The target is ApaG from the bacterium Kordiimonas, a protein annotated as taking part in cobalt and magnesium efflux; the chain used here may be only one domain of it.

Target sequence: MINHEETLMDGVLTFSDVTDGIRVSVQSYFLEGQSTPENGQFIWAYRIQIDNESTQTVRLLRRHWIITEGDGRVKEVTGDGVIGEQPHIEPGGRYIYTSGSPLGQPSGFMKGSYIMEDMNGQEFSVKIPTFSLDSPYSSRRIN

The binder is a nanobody, a single antibody domain that reaches its target mainly through three loops, CDR1, CDR2 and CDR3. Residues in both chains are numbered sequentially along the sequences shown, not by an antibody scheme.

Starting binder sequence: EVQLVESGGGVVQPGGSLRLSCVASRITFPLLQVAWYRQTPGNQRDWLATILLDIATYYADSVKGRFTVSRDNAKNTVYLQMNSLRPEDTALYYCRDLDHDYWGQGTLVTVSS

Backbone model:
């Protein structure tokens, strides 16, 4: 079986940031078929591309998310790895994954960081750019 | 308080197949991300596969082409189809809800020649 890698989609809004030669790029999209807005369940996918533009292999150890819902509620998520894995990313290498975020509101945003490990076992933080979670159910009032 | 229960483990000959099940109960939101791990005595749990809803699957290199993760939303169940089993696949297999960090209790797979 051939392992097919994801790619970021052309022409889709992309949020990006660079920390210590590690570039993090994010695209998000609302999952209409997985959401039940009438029950207050709104679900997004987010696709993340991590480019190692440094000269060292790094390992992604942990993630930290700060999630703000459209009503101002804030939730933090911390965990080992991403999608259950702690990948090594070689110099010039790329790692892409998709994950999901449920909200109780039709909009919000996410930001966070990864804790990476260099070849010497030294840990360092890599920023995840703030990105929006938008849906067709977000309301805009005109008075 | 998601509850996960694995099943489908057993004894199989090398080259054989098994399908493991991970049944979820007491869920408030749909399970978004479920992963399979395995563990041998004295070692850390090794990640094997992850499924995100019905939109993405990911595999460790050691199991690509032999293992397939899938789900049946009507049954709140995630499966791990294991083909071409080898003695080194002998382990306790766990499923994990990645969003809430809940683990099942495990199901034992023994591949013996």
């Amino acid at each position: 079986m051939i392992n097919h890698e994801e790619t970021l989609m052309d022409g889709v809004l992309t949020f990006s940031d660079v920390t210590d030669g590690i570039r993090v790029s994010v695209q998000s999209y609302f999952l209409e078929g997985q959401s039940t807005p009438e029950n207050g369940q709104f679900i997004w996918a987010y696709r993340i591309q991590i480019d190692n533009e440094s000269t060292q292999t790094v390992r992604l150890l942990r993630r930290h998310w700060i999630i703000t819902e459209g009503d101002g509620r804030v939730k933090e998520v911390t965990g080992d790895g991403v999608i259950g894995e702690q990948p090594h990313i070689e110099p010039g290498g790329r790692y892409i994954y998709t994950s999901g975020s449920p909200l109780g509101q039709p909009s919000g945003f996410m930001k966070g960081s990864y804790i990476m490990e260099d070849m010497n076992g030294q840990e360092f933080s890599v920023k995840i750019p703030t990105f929006s979670l938008d849906s067709p159910y977000s309301s805009r009032r005109i008075n | 308080e998601v509850q996960l229960v694995e099943s489908g483990g057993g004894v199989v000959q090398p080259g054989g197949s098994l399908r493991l099940s991970c049944v979820a109960s007491r869920i408030t939101f749909p399970l978004l991300q479920v992963a399979w791990y395995r563990q041998t005595p004295g070692n850390q749990r090794d990640w094997l596969a992850t499924i995100l809803l019905d939109i993405a699957t990911y595999y460790a290199d050691s199991v690509k082409g032999r293992f397939t993760v899938s789900r049946d939303n009507a049954k709140n169940t995630v499966y791990l189809q294991m083909n071409s089993l080898r003695p080194e696949d002998t382990a306790l297999y766990y499923c994990r809800d990645l969003d809430h960090d809940y683990w099942g209790q495990g199901t034992l797979v023994t591949v013996s020649s």

The site on the target is built mostly from strands and loops. It offers hydrophobic surface at Ile43, Ile83, Ile96, Tyr97 and Pro102, a polar stretch at Thr98, Ser99, Gly100 and Ser101, the basic residue Arg63, and the acidic residues Glu6, Asp80 and Glu85. Gln34 is its one helical residue.

In the starting complex, binder CDR1 places Leu32 against target Ile43, Gly100 and Pro102, and Gln33 at target Ser99. CDR2 supplies most of the remaining contacts: Thr50 at target Ile83, Leu52 on Thr98 and Ser99, Leu53 and Asp54 at Gln34, Ile55 on Leu31, and Tyr58 among Glu6, Ile83, Tyr97 and Thr98. In CDR3, Leu98 lies on target Ile83 and Gly84. The framework residues Tyr37 and Trp47 also hydrogen-bond to the target's backbone, at Gly84 and Ile83. Every structure and every binding outcome described here is computed, and none has been measured. Each trial is compared with the template, meaning the best design so far.

Trial 1 makes the substitution Thr28Leu, in CDR1 of the binder. For Thr28Leu, predicted binding to the target is steady, and the template stays as it is. Thr28 has only a marginal contact with target Gln41, and Leu28 has no lasting contact with the target at all. The likely reason for the flat result is that this position lies at the rim of the interface, where a larger hydrophobic side chain finds nothing to cover.

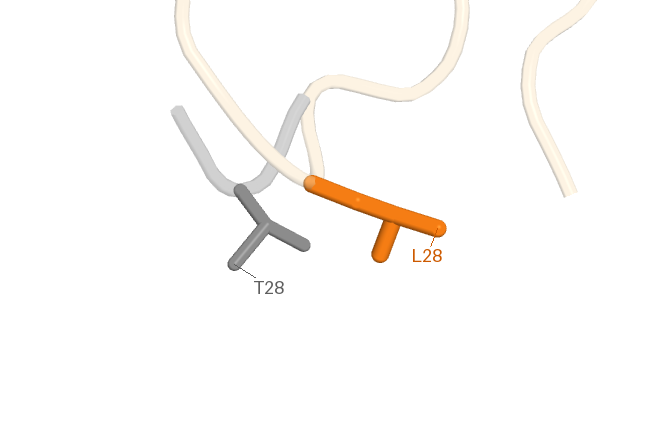
Close-up of Thr28Leu, with the old side chain in gray and the new one in orange; no target residue is close enough to be drawn. The close-ups each come from a single predicted structure, whose polar contacts are dashed; only those that persist from model to model count as bonds in the text.

Trial 2 makes two substitutions in CDR3 of the binder, Leu98Thr/Asp99Gln. If the binder undergoes both, its complex with the target is predicted to form more readily, and the double variant becomes the template. Leu98 packs on target Ile83 and Gly84, while Asp99 only grazes Gly100. In the new model the backbone of Thr98 hydrogen-bonds to target Arg63, and Gln99 hydrogen-bonds to target Ser99. Binder Gln33 also comes to rest on Ile83, although binder Arg96 now lies near Arg63, a pairing of like charges. A plausible reading is that polar side chains suit this polar stretch of the target better, but the two changes arrive together and neither can be credited alone.

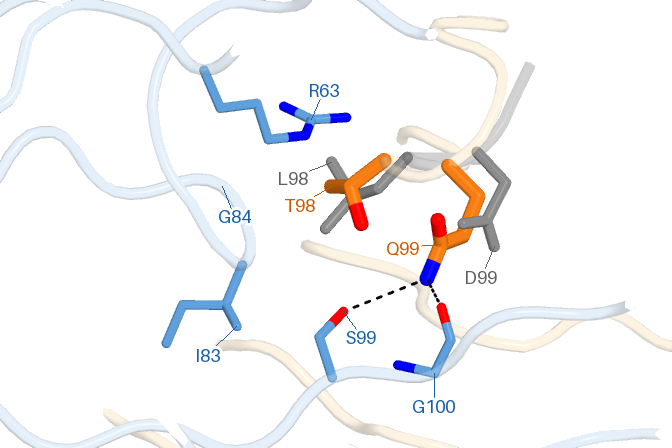
Close-up of Leu98Thr/Asp99Gln, with target residues Arg63, Ile83, Gly84, Ser99 and Gly100.

Trial 3 makes the substitution Thr98Ser, at the CDR3 position just changed in the binder. Thr98Ser is likely a setback by the same prediction, so the template keeps Thr98. The backbone hydrogen bond from position 98 to target Arg63 survives. Elsewhere, binder Phe29 gains contacts with target Gln41 and Pro102, Trp47 gains a hydrogen bond to the backbone of Ile83, and the like-charge approach of binder Arg96 to Arg63 disappears. These shifts look favorable, so the contacts do not explain the loss. All that can be said is that serine lacks the methyl group of threonine.

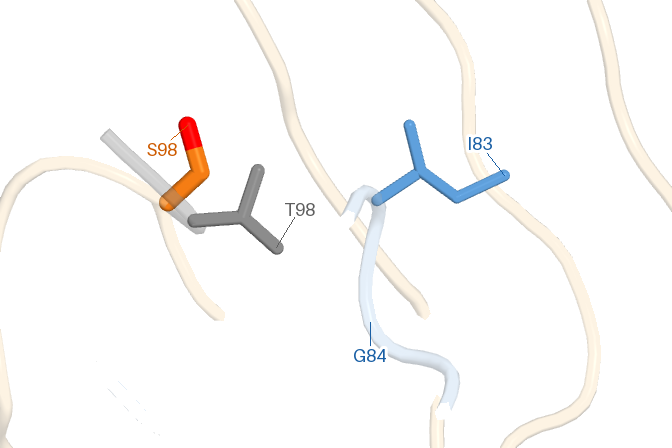
Close-up of Thr98Ser, with target residues Ile83 and Gly84.

Trial 4 makes the substitutions Tyr58Trp/Thr98Ser, the first in CDR2 of the binder and the second in CDR3. All told, the Tyr58Trp/Thr98Ser variant is predicted to bind the target far more weakly, and the template is kept. In the template, Tyr58 packs on target Glu6, Ile83 and Tyr97 and hydrogen-bonds both to Glu6 and to the backbone of Thr98. For the variant, the modelling does not settle on a reliable placement of the binder, so no new contacts can be read. Thr98Ser alone costs less than this, which suggests that Trp58 adds harm of its own, perhaps because tryptophan is bulkier and has no hydroxyl group.

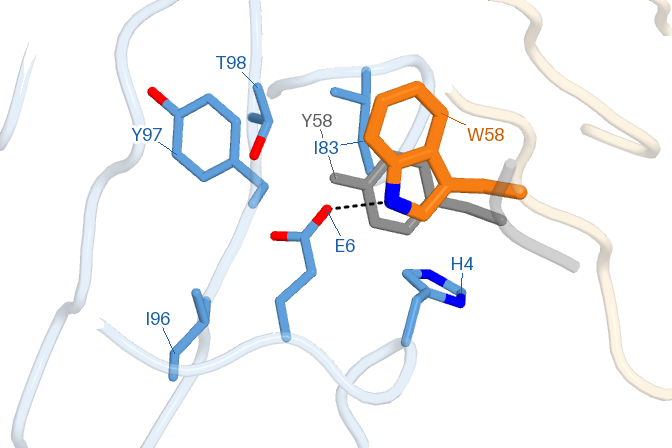
Close-up of Tyr58Trp, with target residues His4, Glu6, Ile83, Ile96, Tyr97 and Thr98.

Trial 5 makes the substitution Asp101Glu, in CDR3 of the binder. For Asp101Glu, predicted binding to the target is steady, and the template does not change. Asp101 lies at the fringe, just reaching target Thr78 and Gly79. The longer Glu101 forms a salt bridge with target Arg63. That new contact brings no predicted gain, and the contacts do not show what offsets it.

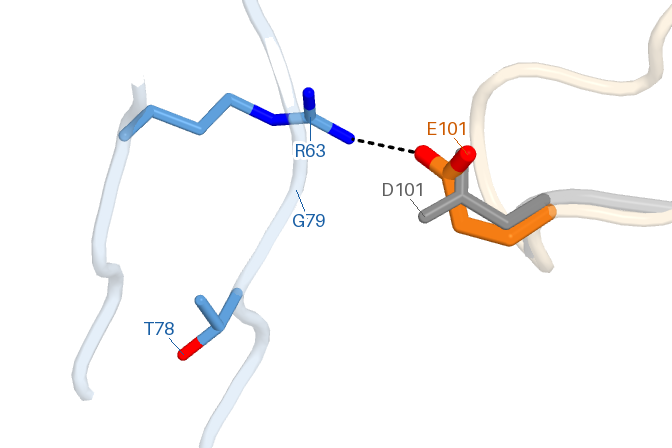
Close-up of Asp101Glu, with target residues Arg63, Thr78 and Gly79.

Trial 6 makes the substitution Leu53Glu, in CDR2 of the binder. If the binder undergoes Leu53Glu, its complex with the target is predicted to form less readily, and the template retains leucine. Both side chains pack on target Gln34, so the contact itself persists while its character changes. The probable cause is charge: glutamate has to give up water to lie against a neighbor, a cost that leucine does not pay, and no partner of opposite charge appears in the model to repay it.

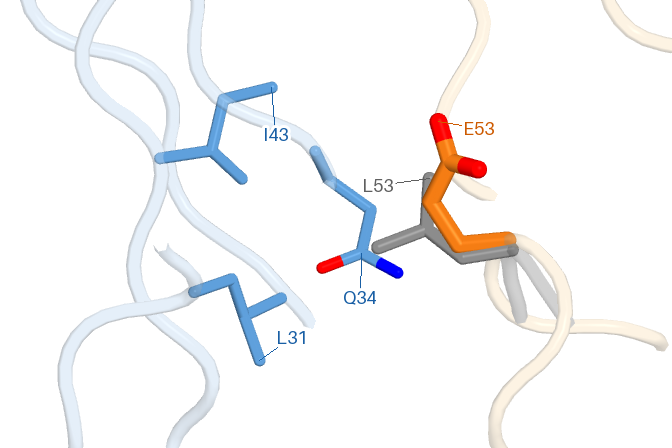
Close-up of Leu53Glu, with target residues Leu31, Gln34 and Ile43.

Trial 7 makes the substitution Leu52Phe, also in CDR2 of the binder. Leu52Phe is likely an improvement according to the prediction, and it joins the template. Leu52 packs on target Thr98 and Ser99. Phe52 keeps both contacts and extends them to Ala45 and Gly100. The gain probably comes from size, since the broader aromatic side chain covers more of a surface made of small residues.

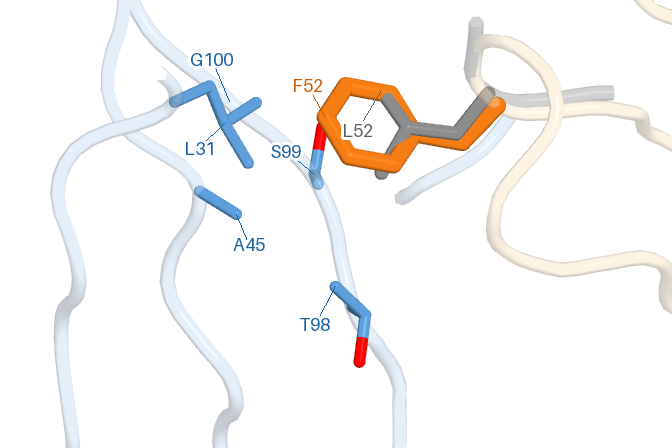
Close-up of Leu52Phe, with target residues Leu31, Ala45, Thr98, Ser99 and Gly100.

Trial 8 makes the substitution Phe52Thr, at that same CDR2 position in the binder. All told, the Phe52Thr variant is predicted to bind the target more weakly, and the template keeps phenylalanine. Thr52 still packs on target Ser99 and gains a hydrogen bond to the backbone of Thr98, but the contacts with Ala45 and Gly100 are gone. Nearby, binder Leu53 no longer packs on target Gln34, and binder Gln99 loses a hydrogen bond to the backbone of Gly100. One new hydrogen bond apparently does not make up for the lost hydrophobic cover.

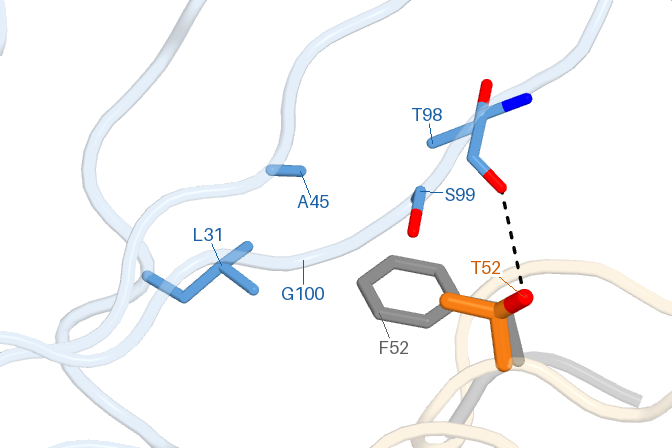
Close-up of Phe52Thr, with target residues Leu31, Ala45, Thr98, Ser99 and Gly100.

Trial 9 makes the substitutions Leu32His/Phe52Gly, in CDR1 and CDR2 of the binder. For Leu32His/Phe52Gly, predicted binding to the target is far lower, and the template stands. Leu32 packs on target Ile43 and Pro102, whereas His32 keeps only Pro102. Gly52 has no side chain and makes no lasting contact where Phe52 covers four target residues. Binder Asp54 trades its hydrogen bond with target Gln34 for one with Tyr29, Ile55 leaves Leu31, and the backbone of Thr28 gains a hydrogen bond to Gln41. The large drop fits a loss of hydrophobic surface at two places, but the trial does not separate their shares.

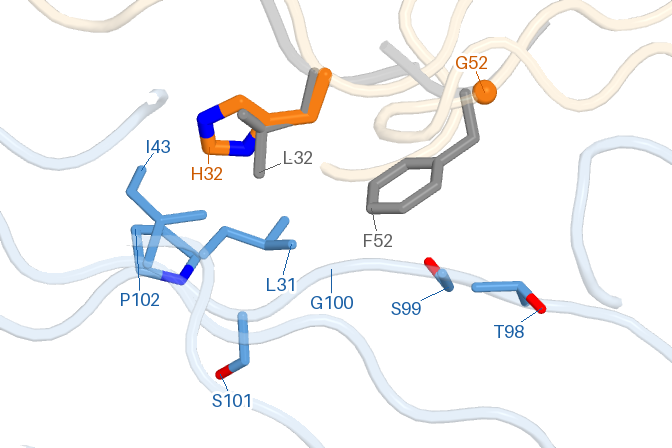
Close-up of Leu32His/Phe52Gly, with target residues Leu31, Ile43, Thr98, Ser99, Gly100, Ser101 and Pro102.

Trial 10 makes the substitution Tyr59Thr, near the end of CDR2 in the binder. If the binder undergoes Tyr59Thr, its complex with the target is predicted to form as readily as before, and the template is unchanged. Neither Tyr59 nor Thr59 has a lasting contact with the target. Although it is the immediate neighbor of Tyr58, this residue appears to lie outside the interface, which would explain why a much smaller side chain costs nothing.

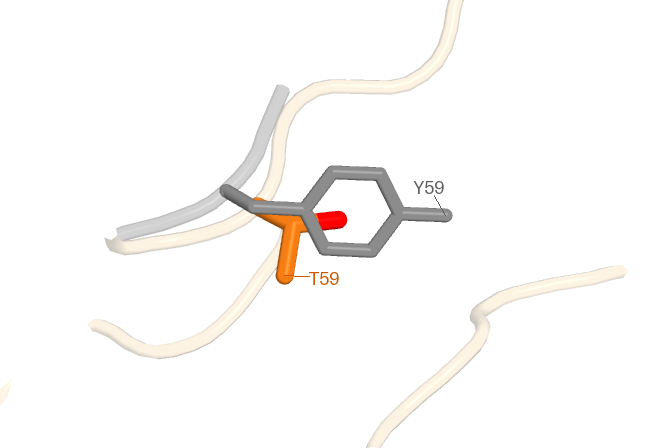
Close-up of Tyr59Thr; no target residue is close enough to be drawn.

Trial 11 makes the substitution Tyr58Met, in CDR2 of the binder. Tyr58Met is likely a setback in the prediction, and the template keeps tyrosine. Here Tyr58 packs on target Asn3, Glu6, Ile83 and Tyr97, with hydrogen bonds to Glu6 and to the backbone of Thr98. Met58 packs on His4, Ile83 and Tyr95 and makes neither hydrogen bond. Binder Phe52 gains a contact with target Leu31, and Ala56 gains one with Thr98. Methionine can fill space but has no hydroxyl group, so the lost hydrogen bonds are the likeliest cause.

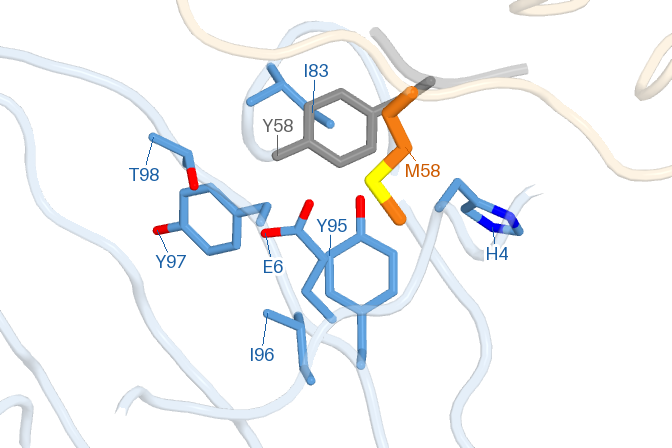
Close-up of Tyr58Met, with target residues His4, Glu6, Ile83, Tyr95, Ile96, Tyr97 and Thr98.

Trial 12 makes the substitution Leu53Tyr, in CDR2 of the binder. All told, the Leu53Tyr variant is predicted to bind the target more weakly, and the template stays with leucine. Tyr53 still packs on target Gln34 and adds Ile43, while binder Phe52 adds Leu31. On contacts alone this looks like a gain, so they do not explain the result. The greater bulk of tyrosine may fit poorly here, but the model does not show this directly.

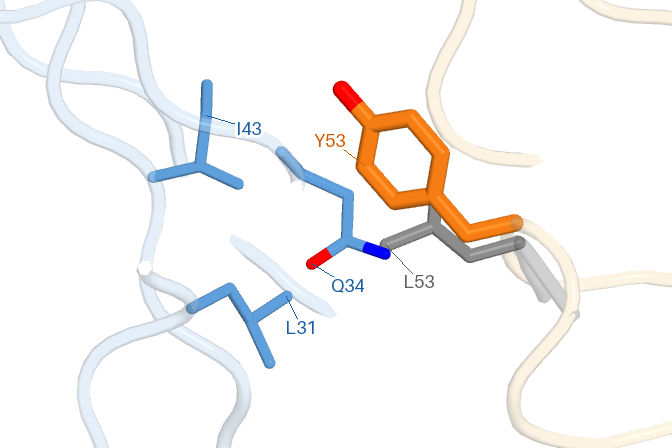
Close-up of Leu53Tyr, with target residues Leu31, Gln34 and Ile43.

Trial 13 makes the substitution Thr50Ser, at the start of CDR2 in the binder. For Thr50Ser, predicted binding to the target is steady, and the template is not replaced. Both side chains pack on target Ile83 and hydrogen-bond to its backbone. The hydrogen bond between binder Asp54 and target Gln34 drops out of the model, without a visible penalty. The shared hydroxyl group seems to be what counts at position 50, with the methyl group of threonine adding little.

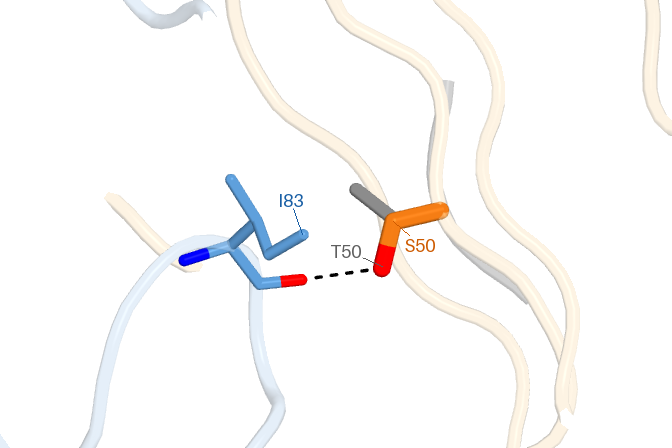
Close-up of Thr50Ser, with target residue Ile83.

Trial 14 makes the substitution Leu53Ile, in CDR2 of the binder. If the binder undergoes Leu53Ile, its complex with the target is predicted to form as readily, and the template remains. Ile53 packs on target Gln34 just as Leu53 does. The two side chains are equally large and both hydrophobic, which probably accounts for the even result.

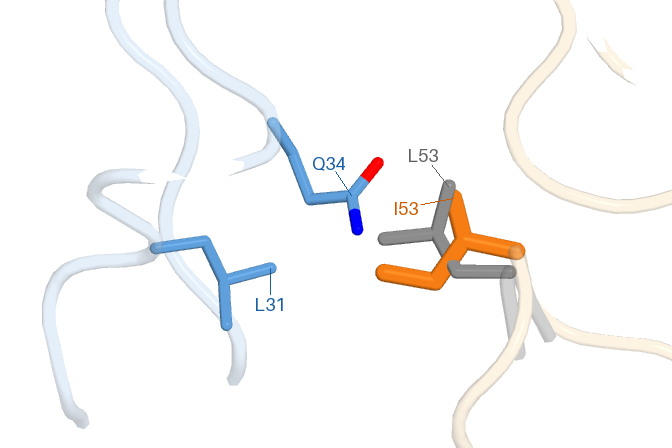
Close-up of Leu53Ile, with target residues Leu31 and Gln34.

Trial 15 makes the substitution Gln33Glu, in CDR1 of the binder. Gln33Glu is likely an improvement, again as a prediction, and it enters the template. Glutamine and glutamate are nearly the same size, and both pack on target Ile83 and hydrogen-bond to Ser99. The list of contacts is therefore the same before and after. What differs is the negative charge, which can strengthen a hydrogen bond to a hydroxyl-bearing residue such as serine, and this may be the source of the gain.

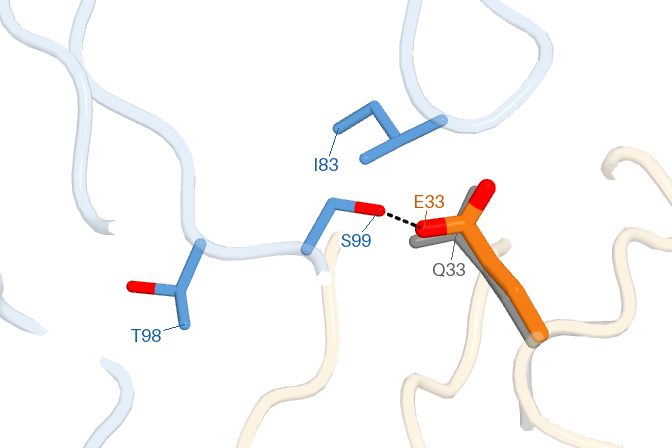
Close-up of Gln33Glu, with target residues Ile83, Thr98 and Ser99.

The variant from trial 15 is the best design overall. It carries Gln33Glu, Leu52Phe, Leu98Thr and Asp99Gln relative to the starting binder, and its predicted binding is far stronger than that of the start.

Final binder sequence: EVQLVESGGGVVQPGGSLRLSCVASRITFPLLEVAWYRQTPGNQRDWLATIFLDIATYYADSVKGRFTVSRDNAKNTVYLQMNSLRPEDTALYYCRDTQHDYWGQGTLVTVSS

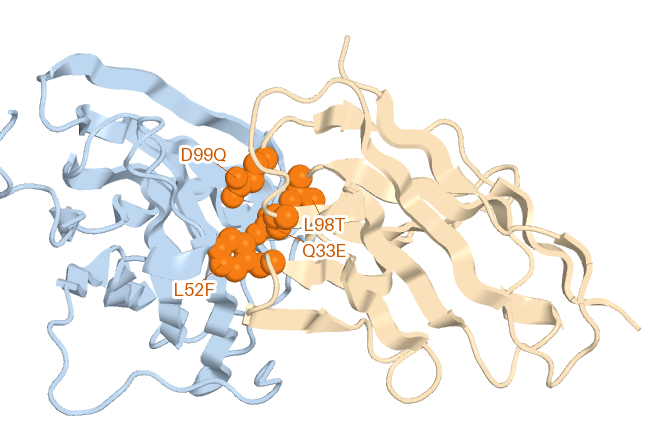
The whole final complex, with the target in pale blue, the binder in pale orange, and the side chains that differ from the start shown as orange spheres.

Taken together, the predictions favor a binder that matches each part of this site with its own kind of side chain. At position 52, facing target Ala45, Thr98, Ser99 and Gly100, they favor a broad aromatic residue: phenylalanine does better than leucine or threonine, and glycine appears only in a pair that fares badly. At position 53, over target Gln34, they favor a mid-sized aliphatic residue, leucine or isoleucine, and disfavor glutamate and tyrosine. Position 58 calls for tyrosine, which combines packing with hydrogen bonds to Glu6 and the backbone of Thr98. Methionine is worse there, and tryptophan probably is too, though it is tried only alongside Thr98Ser.

Position 33 favors glutamate beside target Ser99, and position 50 appears to want a small hydroxyl-bearing residue at Ile83. In CDR3, threonine at 98 with glutamine at 99 is preferred to the original leucine and aspartate as a pair, and serine at 98 is a step back. Leucine at 32 covers target Ile43 and Pro102 and seems worth keeping, although its replacement by histidine is never tested alone. Positions 28, 59 and 101 tolerate the changes tried and offer little leverage, even when a new salt bridge to Arg63 forms. The main things to avoid are stripping hydrophobic cover from CDR2, placing a negative charge over Gln34, and assuming that an added contact will raise the predicted binding.